Researcher: The target is a bacterial methylated-DNA--protein-cysteine methyltransferase.

Target sequence: MTTMQHATPNRFDEEVYDIVRQIPAGRVAAYGEIARLAGEPHYARRVGRAMACAPAGVPCHRVVASGGRLVPGWGAQRGLLEAEGVAFRANGCVDMTRHRWTDELYAASER

Starting nanobody, numbered sequentially: QVKLEESGGGLVQAGGSLRLSCAASGSVSSIALMGWFRQAPGKEREFVADIFWYSRITYYADSVKGRFTIYRDNYKNTVYLQMNSLKPEDTAVYYCNANSGGDDTVYWGQGTQVTVSS

Folding the sequences together gives this model.
Amino acid sequence: MTTMQHATPNRFDEEVYDIVRQIPAGRVAAYGEIARLAGEPHYARRVGRAMACAPAGVPCHRVVASGGRLVPGWGAQRGLLEAEGVAFRANGCVDMTRHRWTDELYAASER
Amino acid sequence: QVKLEESGGGLVQAGGSLRLSCAASGSVSSIALMGWFRQAPGKEREFVADIFWYSRITYYADSVKGRFTIYRDNYKNTVYLQMNSLKPEDTAVYYCNANSGGDDTVYWGQGTQVTVSS
Repeated sequence: MTTMQHATPNRFDEEVYDIVRQIPAGRVAAYGEIARLAGEPHYARRVGRAMACAPAGVPCHRVVASGGRLVPGWGAQRGLLEAEGVAFRANGCVDMTRHRWTDELYAASER
Repeated sequence: QVKLEESGGGLVQAGGSLRLSCAASGSVSSIALMGWFRQAPGKEREFVADIFWYSRITYYADSVKGRFTIYRDNYKNTVYLQMNSLKPEDTAVYYCNANSGGDDTVYWGQGTQVTVSS
């Protein structure tokens, strides 16, 4: 069992990628929630930077802003999420009530 | 700030090819994602292709898969769109965009016209 560590930028990015790989198809997580799980709750922007540099196979399309807003300018993201069954509100944001992954992680971390 | 300059548009017959270029200048070190959108008269702007700058992972709209290729220059802050087997339906103004990875700022070019005649 690998213990998560507070990391330098390289270790933090690797922990972020490991967390993001665990997001199931059809679910999404916010940048700040991933930062918290990676041990650095103030590093939401760093998570965004890590996603921009992610290796192949990391499902970055499942990471969104806290209100469900997609990455501006990333035209493929919506289609990738829709193919996984993700629903969207009329304003173009993910329906976070239905698709937020971190409800399970958030509940666990607050115990 | 990032400035984007598109070039390479023009008039071409159906079945032909064009290569669009989008050169980025200014505060380019933060660019993480570049892409192409297009807008035909009377239609909404639509996604064409994206490329993640560092990983070079690419995505395409279904309507262009197999005909268009997005790629970046290894040494310049430039992305290209190679458009082959062009159809009249590809006629549009093509816009380049760029997003920095950490701040959700999107930069847009002025657009370049592509016209495909039958």

Modeller: All structures and binding effects here are computed rather than measured.

Researcher: Gly101Phe replaces a CDR3 glycine that only grazes the target's Gly48, Arg49 and Ala52. Is this design predicted to outperform the starting one?

Modeller: Yes, it is, and it becomes the reference. The new ring lies against the target's Tyr31, Gly48, Met51, Ala52, Val71 and Trp74. It probably fills a largely hydrophobic hollow that glycine leaves empty, outweighing a few contacts lost elsewhere in CDR3.

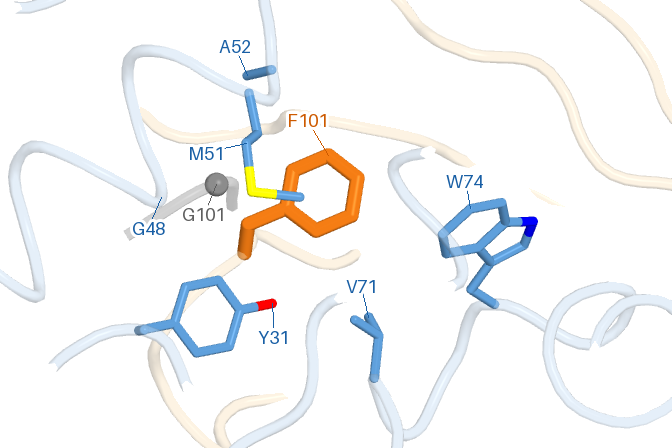
Gly101Phe near target Tyr31, Met51, Val71 and Trp74, with the old side chain gray, the new one orange and target residues blue. The close-ups each come from a single predicted structure, whose polar contacts are dashed; the description keeps to bonds found in a majority of the models.

Researcher: Val106 in CDR3 rests on the target's Pro72. With Val106Trp, is binding predicted to be tighter than the reference's?

Modeller: No, far less tight, so valine stays. No reliable bound arrangement emerges. An indole may be too bulky to sit against this target loop.

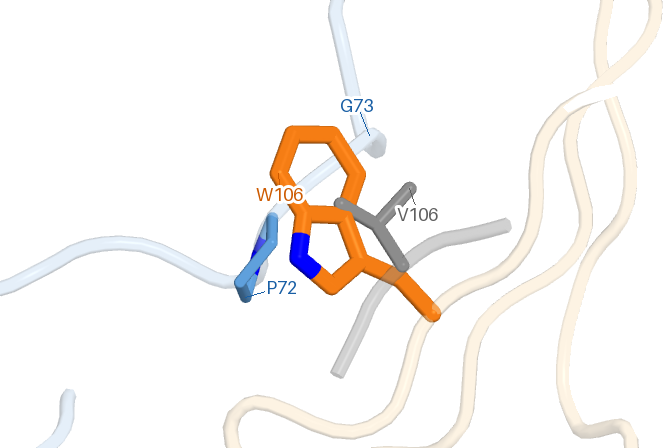
Val106Trp beside target Pro72 and Gly73.

Researcher: Arg56 in CDR2 makes no lasting target contact. Compare Arg56Lys with the reference: which is expected to bind more tightly?

Modeller: Neither; they look equivalent, and arginine stays. Lysine also finds no steady partner. Despite small contact gains elsewhere, exchanging positive side chains outside the interface seems to matter little.

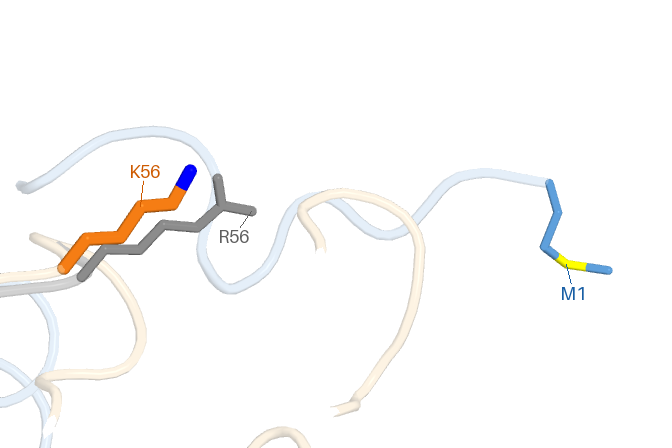
Arg56Lys, shown with target Met1.

Researcher: Phe52 in CDR2 leans on the target's Trp74, while Asp103 in CDR3 skims its Pro72. With Phe52Met and Asp103Val, would the modelled complex be more or less stable?

Modeller: More stable, and both edits enter the reference. Met52 reaches the target's Cys60 as well as Trp74, and the binder's Phe101 also meets Cys60. Val103 only brushes the target's Arg45 and Pro72. Flexible methionine may fit the nonpolar surface better, but neither edit can be credited separately.

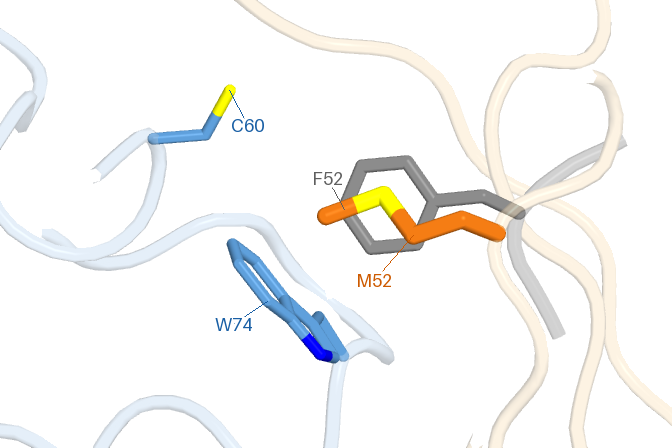
Phe52Met with target Cys60 and Trp74.

Researcher: Ser55 in CDR2 hardly reaches the target's Ala54, and Asp104 in CDR3 forms a salt bridge with its Arg69. Should Ser55Ile with Asp104Glu outperform the reference?

Modeller: No, it is predicted to underperform badly, with no trustworthy placement on the target. Both edits are dropped. Glutamate keeps the charge, but its extra length could misalign the salt bridge. Isoleucine might instead crowd CDR2.

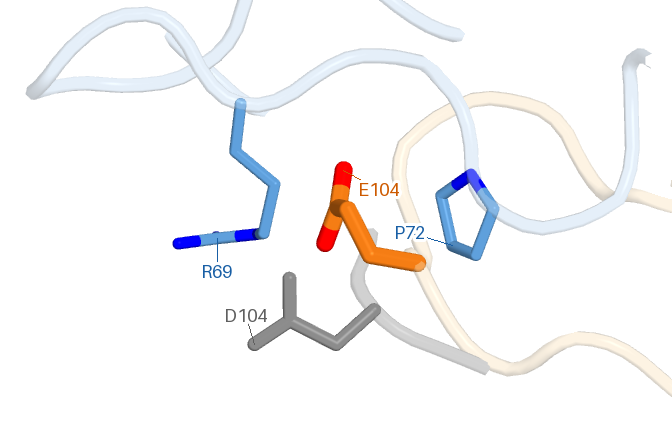
Asp104Glu overlaid on the earlier design's pose, with target Arg69 and Pro72.

Researcher: Tyr54 in CDR2 touches the target's His6, and Thr105 in CDR3 has no consistent partner. Does Tyr54Arg with Thr105Ser bind more tightly in the prediction?

Modeller: No, much less tightly, and the reference stands. The binder has no well-defined position. Trading an aromatic ring for a flexible, charged chain is the more drastic change, though the serine could contribute.

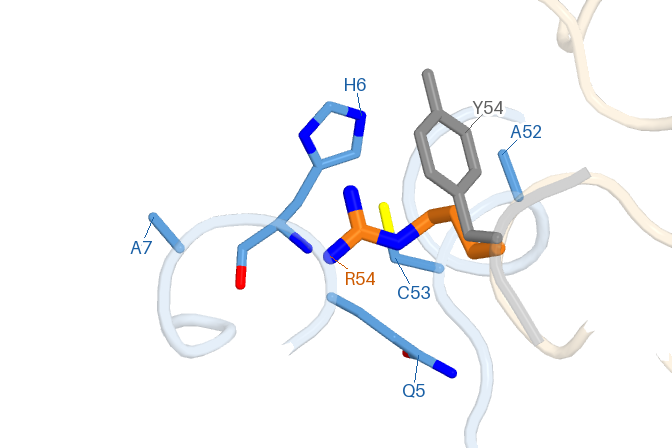
Tyr54Arg superimposed on the earlier design's pose, near target His6, Ala52 and Cys53.

Researcher: Asp50 in CDR2 contacts the target's Trp74 and hydrogen-bonds to the backbone of its Gly75 and Ala76. Which is predicted to bind more tightly, Asp50Trp or the reference?

Modeller: The reference, by a wide margin, so aspartate stays. The variant finds no convincing binding mode. A small carboxylate suits exposed backbone NH groups, whereas tryptophan cannot accept those hydrogen bonds and probably crowds the loop.

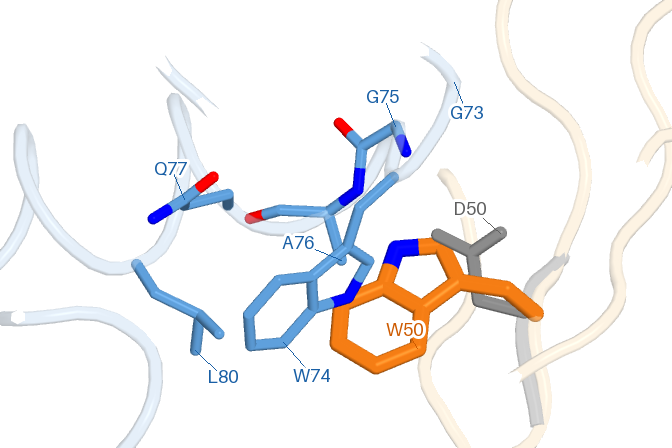
Asp50Trp laid onto the earlier design's pose, with target Trp74, Gly75 and Ala76.

Researcher: In CDR2, Tyr54 meets the target's His6, and Tyr59 covers its Trp74, Ala76 and Leu80. Would Tyr54Trp with Tyr59Leu make the computed complex more or less stable?

Modeller: Far less stable, and neither is kept. There is no dependable pose to inspect. Leucine may cover too little of that hydrophobic patch, or tryptophan may not fit at 54.

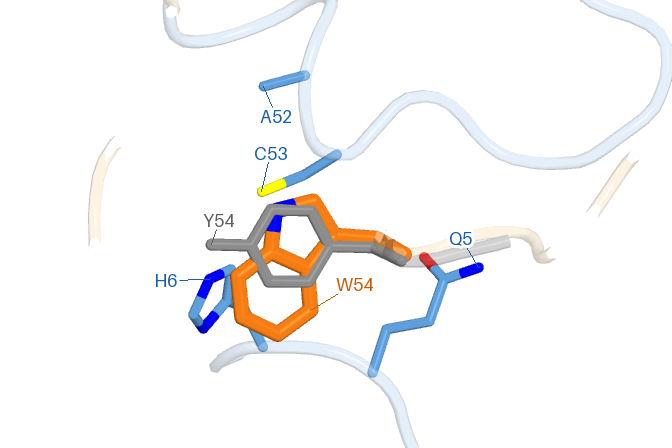
Tyr54Trp placed on the earlier design's pose, near target His6, Ala52 and Cys53.

Researcher: Leu33 in CDR1 touches the target's Trp74, Tyr54 touches its His6, and Asn97 in CDR3 nestles against its Gly73, hydrogen-bonding to the backbone. Is a design with Leu33Trp, Tyr54Arg and Asn97His expected to outperform the reference?

Modeller: No, it is expected to fall far short, so all three are discarded. Its docking is uncertain. Larger residues at 33 and 97 could crowd the target loop. Tyr54Arg also appears in an earlier poor design, but never alone, so its role is unresolved.

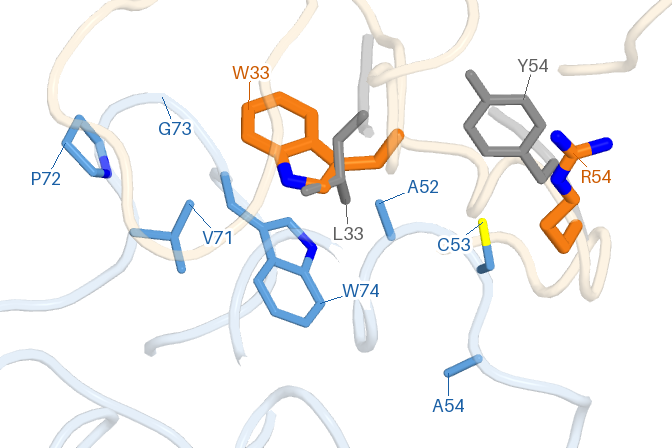
Tyr54Arg and Leu33Trp, with target Ala52, Cys53, Gly73 and Trp74.

Researcher: In CDR3, Asn99 lies along the target's Val71, Pro72 and Gly73, Phe101 occupies the hollow, and Val103 grazes the target's Arg45 and Pro72. Do Asn99Glu, Phe101Leu and Val103Asn together tighten predicted binding?

Modeller: No, they weaken it greatly and are set aside. No credible complex forms. Leucine may underfill the hollow, and glutamate would bring charge against an uncharged stretch, but the three effects cannot be separated.

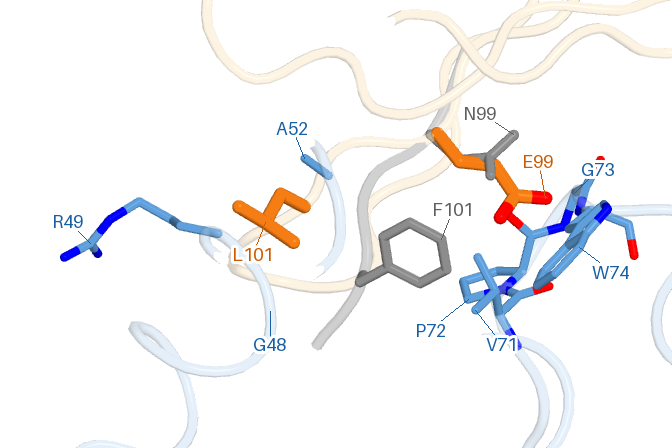
Phe101Leu and Asn99Glu overlaid on the earlier design's pose, with target Ala52, Val71, Pro72 and Trp74.

Researcher: The backbone of Gly102 in CDR3 hydrogen-bonds to the target's Tyr31. Between Gly102Lys and the reference, which should bind more tightly?

Modeller: The reference is predicted to be much tighter, so glycine stays. Lysine only brushes the target's Arg49, a like charge, and the Tyr31 bond disappears. The binder's Phe101 loses the target's Tyr31 and Cys60, while Asn99 trades its contact with Val71 for a hydrogen bond to Pro72. Glycine may permit the turn that seats the phenylalanine.

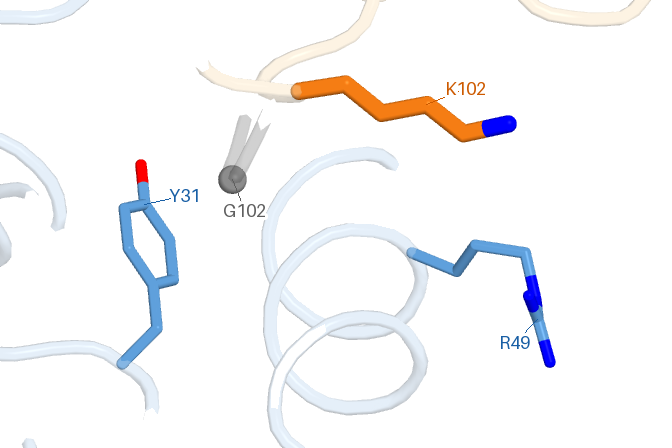
Gly102Lys with target Tyr31 and Arg49.

Researcher: Tyr59 in CDR2 spans the target's Trp74, Ala76 and Leu80. If Tyr59Trp goes in, is the modelled complex more or less stable?

Modeller: More stable, making this the new reference. Tryptophan touches the same residues, so the gain involves no new partner. Its broader ring probably buries more of the patch, consistent with the poor showing of the design carrying the smaller leucine.

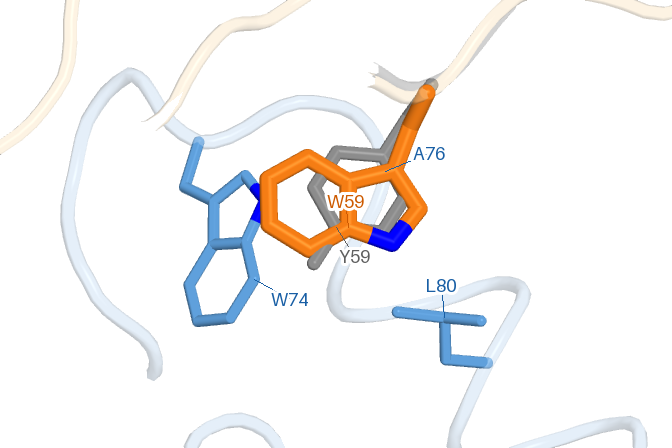
Tyr59Trp against target Trp74, Ala76 and Leu80.

Researcher: Leu33 in CDR1 sits against the target's Trp74. Is Leu33Thr predicted to outperform the reference?

Modeller: No, they are predicted to perform alike, and the reference is unchanged. Threonine still reaches Trp74, so leucine's extra bulk seems unnecessary. The binder's Val103 settles against the target's Arg45, while Asn99 loses contact with Gly73 and Gly102 loses its bond to Tyr31.

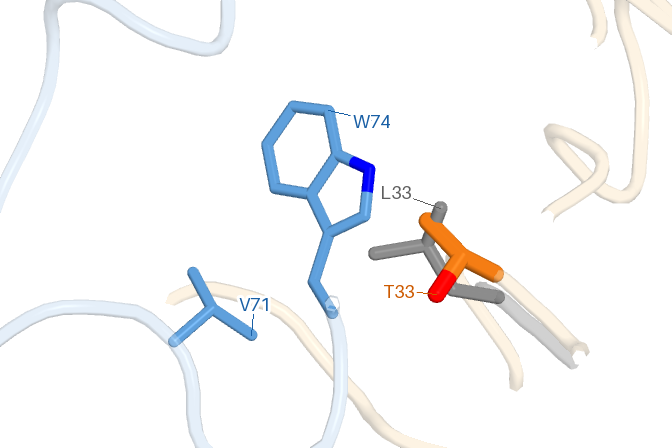
Leu33Thr beside target Val71 and Trp74.

Researcher: Now Leu33Thr comes with Met34Val and Asn97Ser. Leu33 touches the target's Trp74, Met34 in CDR1 has no steady target contact, and Asn97 touches and hydrogen-bonds to the target's Gly73. Is computed binding tighter than the reference's?

Modeller: Yes, tighter, and all three are carried forward. Thr33 keeps Trp74, Val34 stays off the interface, and Ser97 retains the backbone hydrogen bond with less packing. Other shifts resemble those with Leu33Thr alone, and Phe101 also loses the target's Cys60. Since Leu33Thr alone is neutral, the gain probably needs one or both added edits, though the contacts don't explain it.

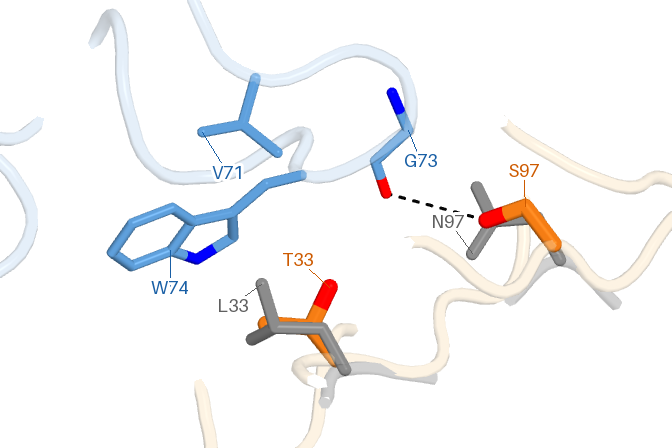
Leu33Thr and Asn97Ser with target Val71, Gly73 and Trp74.

Researcher: Ile57 in CDR2 rests against the target's Ala56. Which has the tighter predicted binding, Ile57Val or the reference?

Modeller: Neither; they come out about level, and isoleucine stays. Valine keeps the Ala56 contact, and the binder's Phe101 regains the target's Cys60. Either branched hydrophobic side chain seems sufficient.

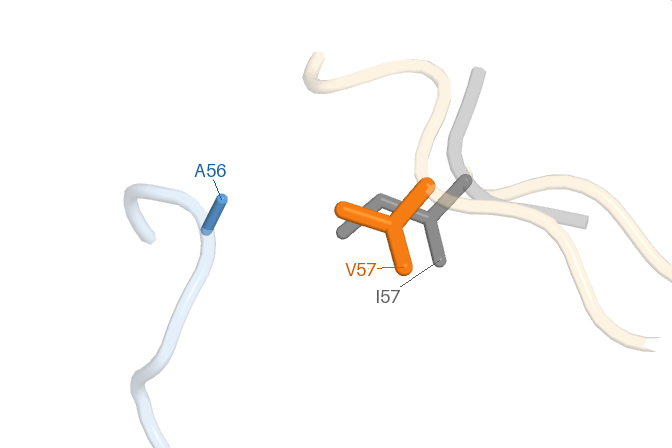
Ile57Val next to target Ala56.

Researcher: Thr33 in CDR1 contacts the target's Trp74. Would Thr33Gly leave the modelled complex more or less stable?

Modeller: About equally stable, so threonine stays. Glycine loses Trp74, while the binder's Tyr54 picks up the target's His6 and Asn99 shifts its hydrogen bond from Pro72 to Gly73. With leucine, threonine and glycine giving similar results in their comparisons, packing from position 33 appears to contribute little.

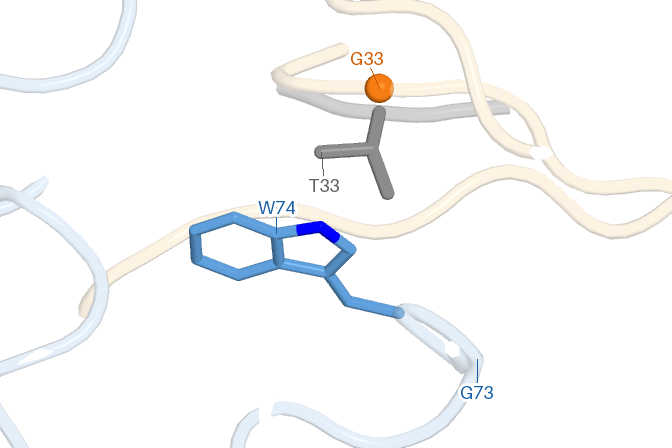
Thr33Gly near target Gly73 and Trp74.

Researcher: Which design is best overall?

Modeller: The one carrying Leu33Thr, Met34Val, Phe52Met, Tyr59Trp, Asn97Ser, Gly101Phe and Asp103Val. It is predicted to bind far better than the start, with a confidently modelled interface.

Its sequence is: QVKLEESGGGLVQAGGSLRLSCAASGSVSSIATVGWFRQAPGKEREFVADIMWYSRITWYADSVKGRFTIYRDNYKNTVYLQMNSLKPEDTAVYYCSANSFGVDTVYWGQGTQVTVSS

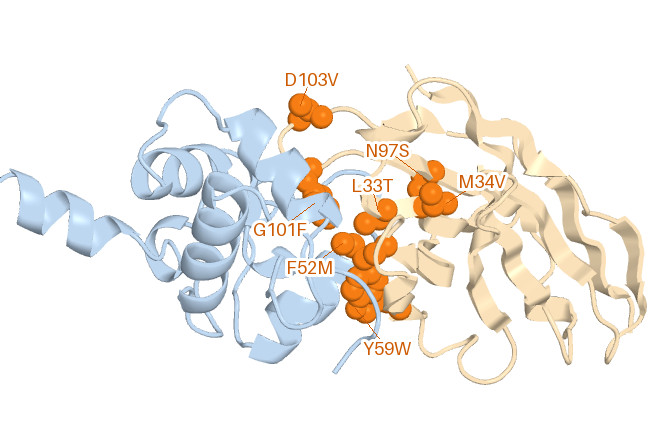
The whole final complex, with the target pale blue, the binder pale orange and side chains that differ from the start as orange spheres.

Researcher: What does this target want from a binder?

Modeller: The predictions favor large aromatics on either side of the target's Trp74: Phe101 in the hollow lined by Tyr31, Met51 and Val71, and Trp59 over Ala76 and Leu80. Each helps as a single edit.

They also favor compact polar residues along the target's Pro72 to Ala76 backbone, above all Asp50, accompanied by Ser97 and Asn99. The binder's framework Phe37 and Phe47 lie against that same stretch, and Asp104 pairs with the target's Arg69. Binder position 33 tolerates small or medium side chains, 56 takes arginine or lysine, and 57 takes isoleucine or valine.

The clearest things to avoid are tryptophan at binder positions 50 and 106, and lysine in place of Gly102. Keeping Tyr54 and Asp104 also looks prudent, although their replacements fare poorly only in combinations. In these predictions, bulk pays on the hydrophobic patches, while the target's loop backbone is better met by small side chains.